Client: The target is chorismate mutase from Burkholderiaceae, with this sequence: MPSPNEIHDNLDDRDRKLLADALGALLRERSCALQIASDVAAVKGERGPTVTDFGLPDILRLSRMLSQSEERVLDQSSSNFRADVPI

The starting minibinder is: SSSDEEFEEFVMENFKVLAKMYKEKLEEIVELAKRGGGSEQAIRILEAMNKKFKELAKVFRSAPVSEEVKEEIRRYEEEFSRLINEAIERLRG

Here is the predicted structure of the unmutated complex.
Amino acid sequence: MPSPNEIHDNLDDRDRKLLADALGALLRERSCALQIASDVAAVKGERGPTVTDFGLPDILRLSRMLSQSEERVLDQSSSNFRADVPI
Amino acid sequence: SSSDEEFEEFVMENFKVLAKMYKEKLEEIVELAKRGGGSEQAIRILEAMNKKFKELAKVFRSAPVSEEVKEEIRRYEEEFSRLINEAIERLRG
Repeated sequence: MPSPNEIHDNLDDRDRKLLADALGALLRERSCALQIASDVAAVKGERGPTVTDFGLPDILRLSRMLSQSEERVLDQSSSNFRADVPI
Repeated sequence: SSSDEEFEEFVMENFKVLAKMYKEKLEEIVELAKRGGGSEQAIRILEAMNKKFKELAKVFRSAPVSEEVKEEIRRYEEEFSRLINEAIERLRG
């Protein structure tokens, strides 16, 4: 049997893909909502909401972090050598 | 690296979807204005949409992506501005 802690410690490739798909879906849904809210505001002659108000930069940041999670983990067994060199 | 490629694909795929949404909304606004009048209101909305799309493009270009991806996003921004200007001309003609 694989490690009993697999669910708590690591995302496997299937879970990572699911989360990436979810972030993409959220980004598209929030962009649709932003577009609708911006249209309503423009009709009223008001300043519309920003891309930040709808969390678009945050979604991009989280997606970047998810893409890097497996690669950026400092694996102590594989990176001990390199951790000693630059510092 | 493959994580950089994954992120760049995520950025570009989703930016393209957003650009398509803005283009479709642009076409809806023009069609409604031609049918029901209100060209000045439609022009205000189109100008606001262009400003918002530029803000969106700036956010995506600020992501840690290659210059090639940033330039592709700039091309979408330029194309959308062109479509906006054409739409405004159609409403005034």

Consultant: All the structures here are modelled, so every effect on binding is a prediction, not a measurement.

Client: For the first round, does F10L improve or worsen binding?

Consultant: It is predicted to worsen it greatly. Phe10, in the binder's first helix, lies against the target's Leu23, Gly24, Leu27, Leu60 and Ser63. With leucine, no reliable bound arrangement emerges, probably because the smaller side chain cannot fill this largely hydrophobic patch. The starting design remains the incumbent.

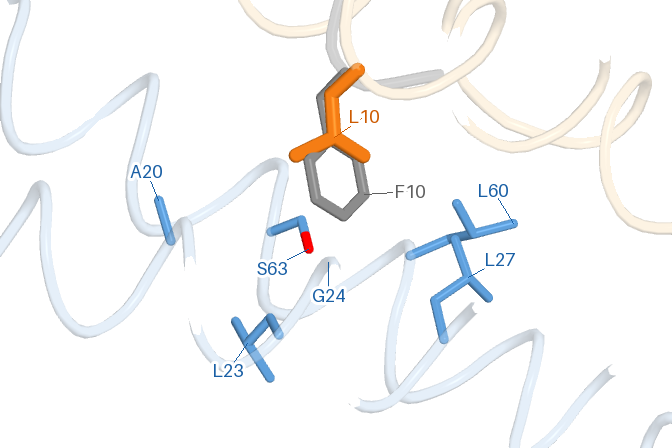
F10L near target Leu23, Gly24, Leu27, Leu60 and Ser63, with the old side chain gray, the new one orange and target residues blue. Only one of the repeated predictions is pictured each time, with dashes for its possible hydrogen bonds; the description keeps to bonds found in a majority of the models.

Client: What happens to affinity with Y22W?

Consultant: Predicted affinity rises sharply, making this the incumbent. Tyr22, also in the first helix, only grazes the target's Gln35. Tryptophan rests against it and hydrogen bonds to the target's Ser31, so the indole seems to supply both surface and a well-placed donor. Elsewhere, binder Leu18 gains contact with target Arg28, and binder Gln41 with target Val43.

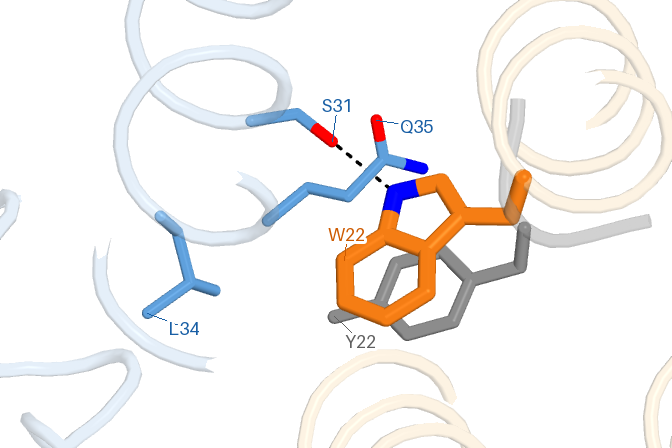
Y22W beside target Ser31, Leu34 and Gln35.

Client: Any binding benefit from S3G?

Consultant: No benefit or harm is predicted, so the incumbent stays. Ser3, near the binder's N-terminus, touches the target's Ser67 and hydrogen bonds to its Glu71. Glycine hardly reaches either, suggesting that these peripheral contacts contribute little.

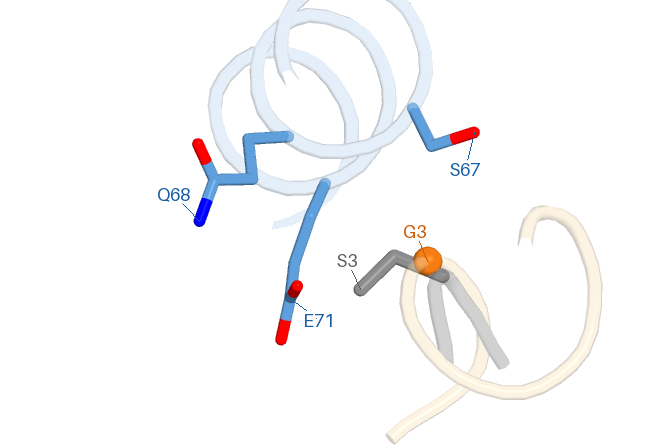
S3G beside target Ser67, Gln68 and Glu71.

Client: Does E6R compromise recognition of the target?

Consultant: No, modelled recognition is unaffected. In the incumbent's first helix, Glu6 sits near the like-charged Glu70 of the target. Arginine turns that into a salt bridge, but exposed ion pairs often gain little over contact with water, which may apply here. Glu6 stays.

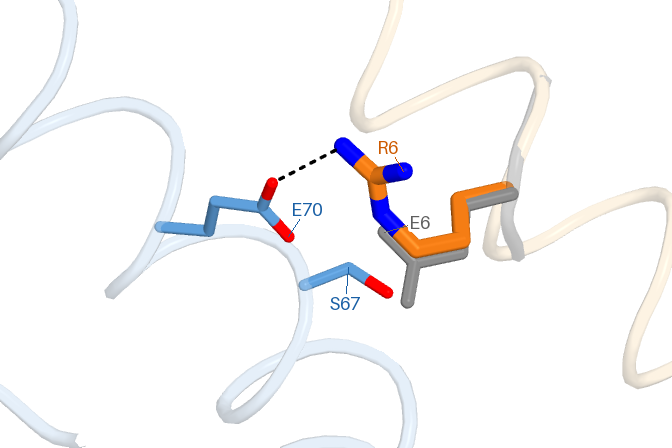
E6R beside target Ser67 and Glu70.

Client: Tell me whether E6T affects binding.

Consultant: It doesn't appear to in the prediction. Threonine removes the charge near the target's Glu70 and only skims that residue and Ser67. Negative, positive and neutral side chains all fare alike here, and the incumbent stands.

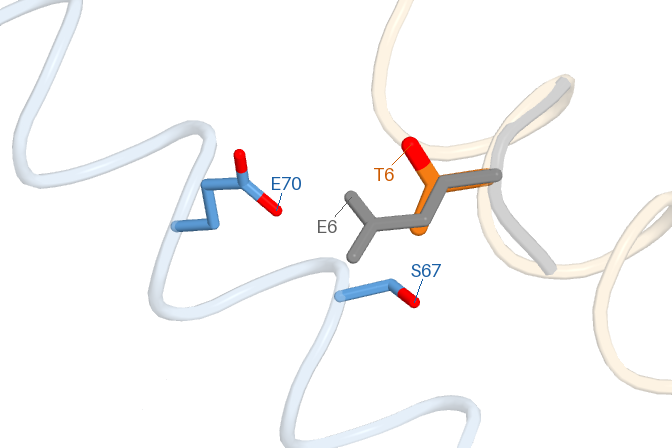
E6T beside target Ser67 and Glu70.

Client: Is binding better or worse with F7Y/L56I?

Consultant: Better, by prediction, and both changes enter the incumbent. Tyr7 keeps phenylalanine's packing against the target's Ser63 and Arg64 and adds a hydrogen bond to the backbone of its Leu60. In the binder's second helix, Leu56 only brushes the target, whereas Ile56 settles against target Leu34 and Leu56. Either could help, and this round cannot separate them.

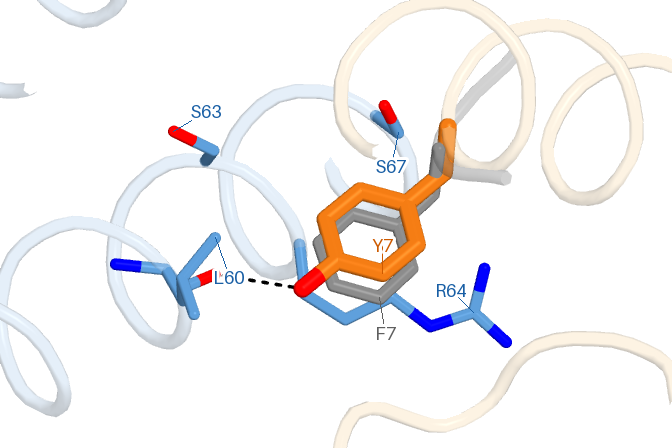
The F7Y change beside target Leu60, Ser63, Arg64 and Ser67.

Client: How does affinity respond to S3G/W22F?

Consultant: Computed affinity falls, so the incumbent stays. Gly3 again gives up the hydrogen bond to the target's Glu71. Phe22 still meets the target's Gln35 but has no donor for its Ser31. Since S3G was neutral earlier, losing tryptophan is the likelier cause.

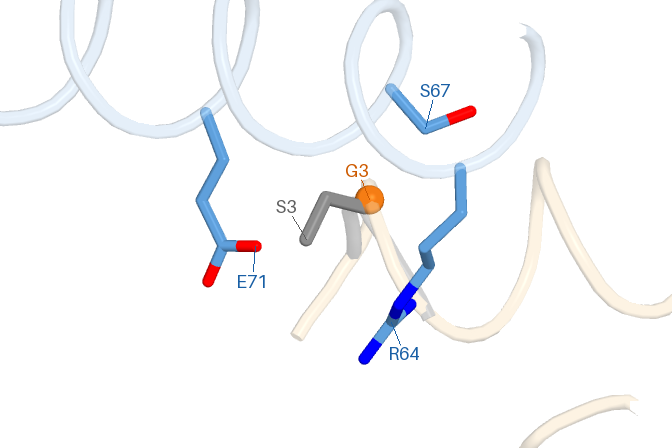
The S3G change beside target Arg64, Ser67 and Glu71.

Client: Any benefit from S3G alone on this incumbent?

Consultant: None is predicted, and no harm either. The hydrogen bond from binder Ser3 to target Glu71 disappears, while binder Ser1 picks one up with the same partner. Ser3 stays, and the result points more firmly to W22F as the previous round's problem.

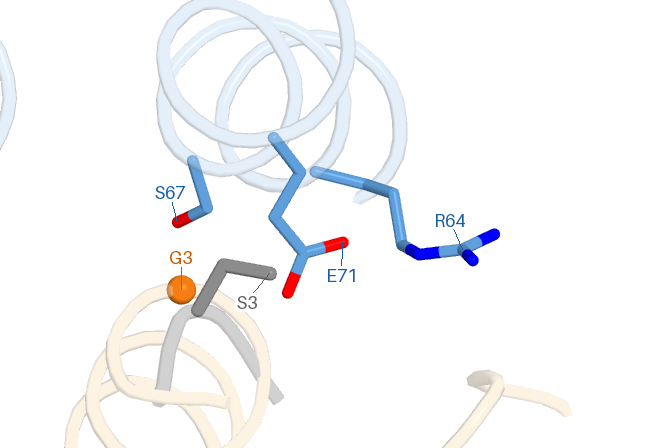
S3G beside target Arg64, Ser67 and Glu71.

Client: Does V17I compromise recognition?

Consultant: No, recognition is expected to hold. Valine and isoleucine at this first-helix position both lean on the target's Arg28. The extra carbon finds no new partner, and the incumbent keeps Val17.

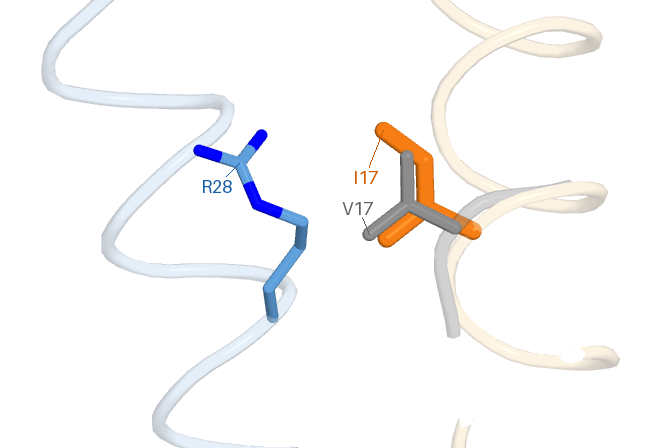
V17I beside target Arg28.

Client: Tell me whether F60R affects binding.

Consultant: It seems to: predicted binding weakens drastically. Phe60, in the binder's second helix, packs against the target's Leu27 and Leu60. With arginine, the complex cannot be modelled with confidence. Putting a charge among those leucines would plausibly be costly, as would losing the ring. Phe60 stays.

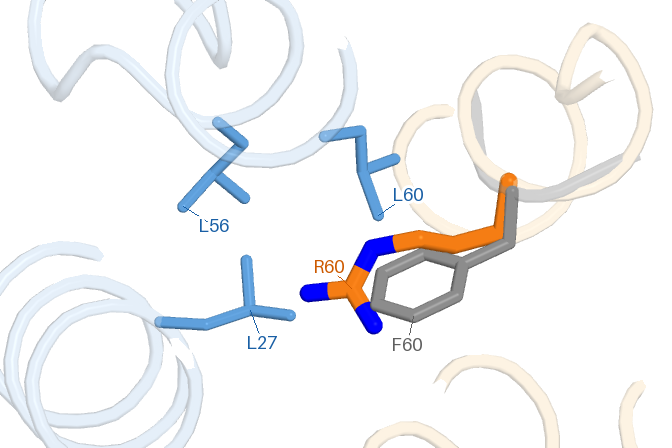
F60R laid onto the earlier design's pose, beside target Leu27, Leu56 and Leu60.

Client: Does S1W/P64E improve or worsen binding?

Consultant: Neither; the prediction looks neutral. At the binder's tip, Ser1 scarcely touches the target's Glu71, and tryptophan finds no lasting partner. In a binder loop, Glu64 replaces proline's packing on the target's Arg64 with a salt bridge, perhaps an even trade. Neither change is kept.

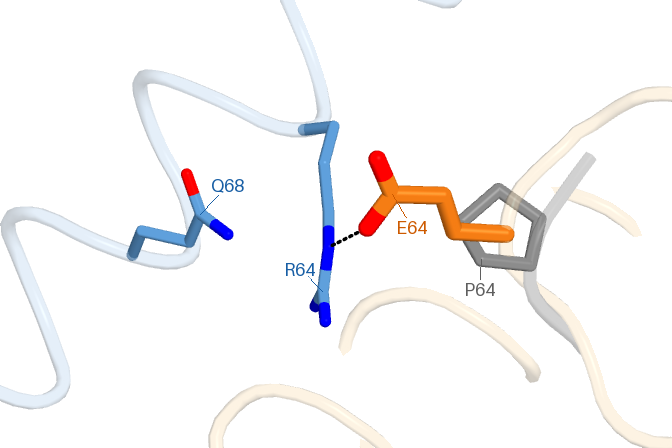
The P64E change beside target Arg64 and Gln68.

Client: What happens to affinity with W22Y?

Consultant: Predicted affinity falls steeply, so Trp22 stays. Tyrosine touches the target's Gln35 but loses the hydrogen bond to its Ser31. A hydroxyl can donate too, but apparently not from where the indole nitrogen does. The contacts don't explain why this loss exceeds the one with phenylalanine.

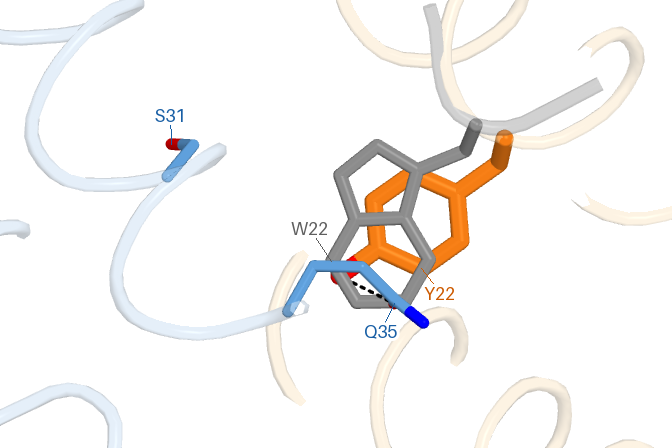
W22Y beside target Ser31 and Gln35.

Client: Any benefit from N14Y/A48S?

Consultant: None. The pair is a major predicted liability and is dropped. Binder Asn14 touches the target's Leu27 and hydrogen bonds to its Arg28. Tyr14 loses that bond and covers target Gly24 and Leu27, while the binder's Phe10 loses contact with both and with target Leu23. Binder position 48 hardly meets the target with either side chain. I suspect that tyrosine crowds out Phe10, though neither change is tested alone.

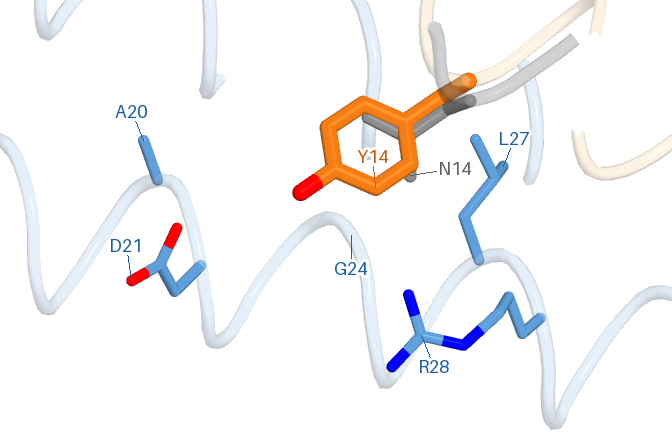
The N14Y change beside target Ala20, Asp21, Gly24, Leu27 and Arg28.

Client: Does I45S compromise recognition?

Consultant: No, computed recognition is much the same. Ile45, in the binder's second helix, rests on the target's Asp39 and Val43. Serine hydrogen bonds to that aspartate instead, and binder Met49 gains contact with target Gln35. These may offset the lost packing. The incumbent keeps Ile45.

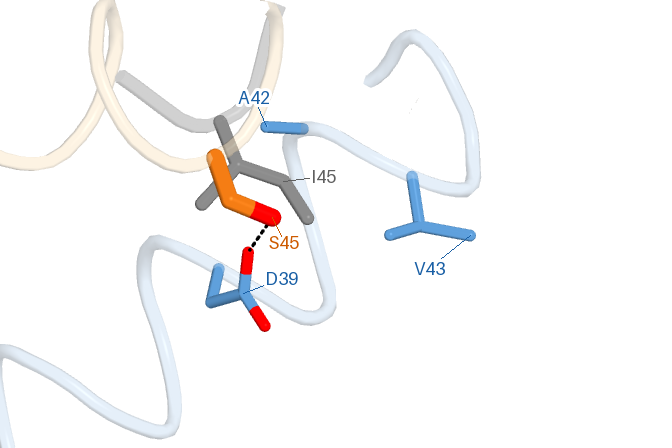
I45S beside target Asp39, Ala42 and Val43.

Client: Does Y7F/R44K affect binding?

Consultant: Not noticeably in the models, so the incumbent stands. Phe7 loses the hydrogen bond to the backbone of target Leu60 but keeps the packing on target Ser63 and Arg64. Binder position 44 only grazes target Ala42 either way. The hydroxyl looks dispensable, hinting that L56I contributed more to the earlier joint gain.

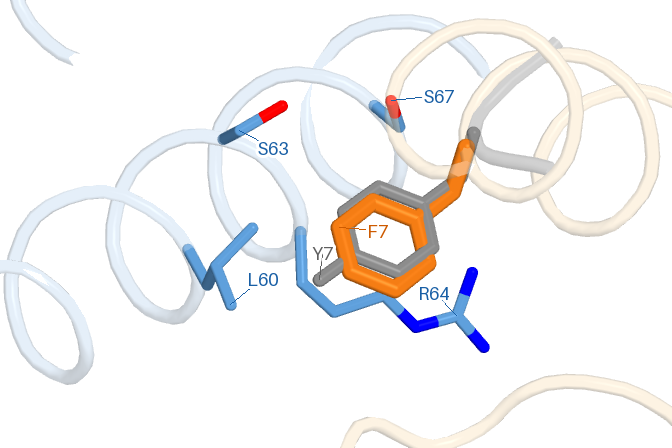
The Y7F change beside target Leu60, Ser63, Arg64 and Ser67.

Client: Does Y7L/K52A improve or worsen binding?

Consultant: It worsens predicted binding greatly, and neither change is kept. Leu7 retains the target's Arg64 but loses its Ser63 and the bond to its Leu60. Ala52, in the second helix, gives up lysine's packing on target Leu34 and Ser38 and its hydrogen bond to the backbone of target Pro49. The salt bridge from binder Asp4 to target Arg64 also goes. With both sites losing contacts, I can't apportion the blame.

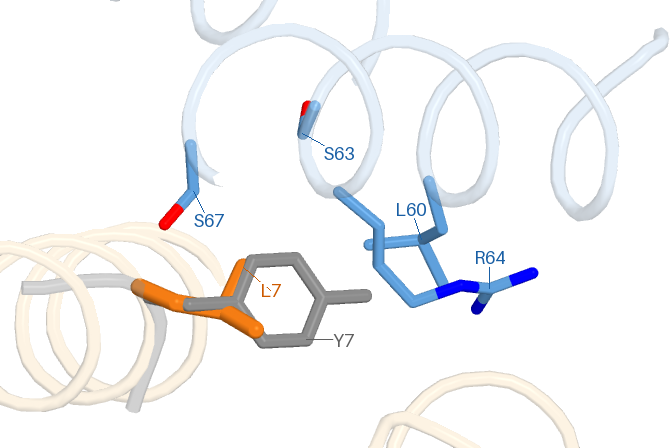
The Y7L change beside target Leu60, Ser63, Arg64 and Ser67.

Client: What happens to affinity with K25H?

Consultant: Predicted affinity rises, and this becomes the incumbent. Lys25, in the binder's first helix, lies against the target's Gln35. Histidine keeps that contact and also packs against and hydrogen bonds to the target's Asp39, although binder Lys52 slips off target Ser38. Lysine reaches Asp39 in some other models, so the stiffer ring may simply hold the contact more steadily.

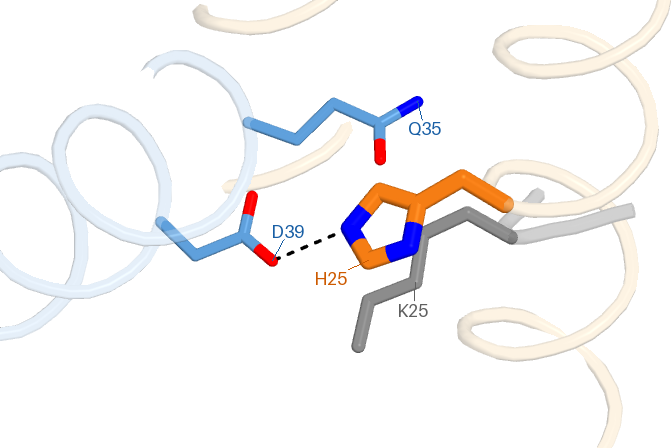
K25H beside target Gln35 and Asp39.

Client: Which design is best overall?

Consultant: The one carrying F7Y/Y22W/K25H/L56I. It has a confidently modelled interface and is predicted to bind far better than the start. Its sequence is: SSSDEEYEEFVMENFKVLAKMWKEHLEEIVELAKRGGGSEQAIRILEAMNKKFKEIAKVFRSAPVSEEVKEEIRRYEEEFSRLINEAIERLRG

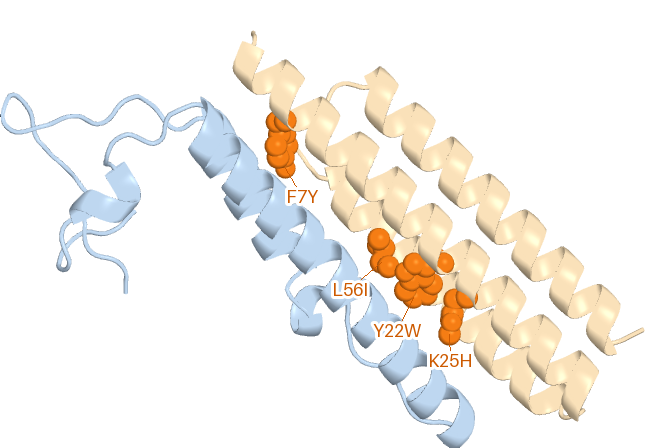
The final complex, with the target pale blue, the binder pale orange and side chains that differ from the start as orange spheres.

Client: So what does this target want from a binder?

Consultant: The predictions favor phenylalanines at binder positions 10 and 60, covering the hydrophobic patch around the target's Leu23, Leu27 and Leu60. They favor tryptophan at 22, reaching target Ser31 and Gln35, and histidine at 25, facing target Asp39. With less certainty, because the changes came in pairs, they favor an aromatic ring at 7, a compact residue like asparagine at 14, lysine at 52 and isoleucine at 56.

Binder positions 3, 6, 17 and 45 tolerate the substitutions tried, and the added salt bridges at 6 and 64 bring no evident gain. The models argue against shrinking Phe10, putting arginine at 60 or replacing Trp22 with a smaller ring, and probably against crowding Phe10 with a bulky neighbor at 14.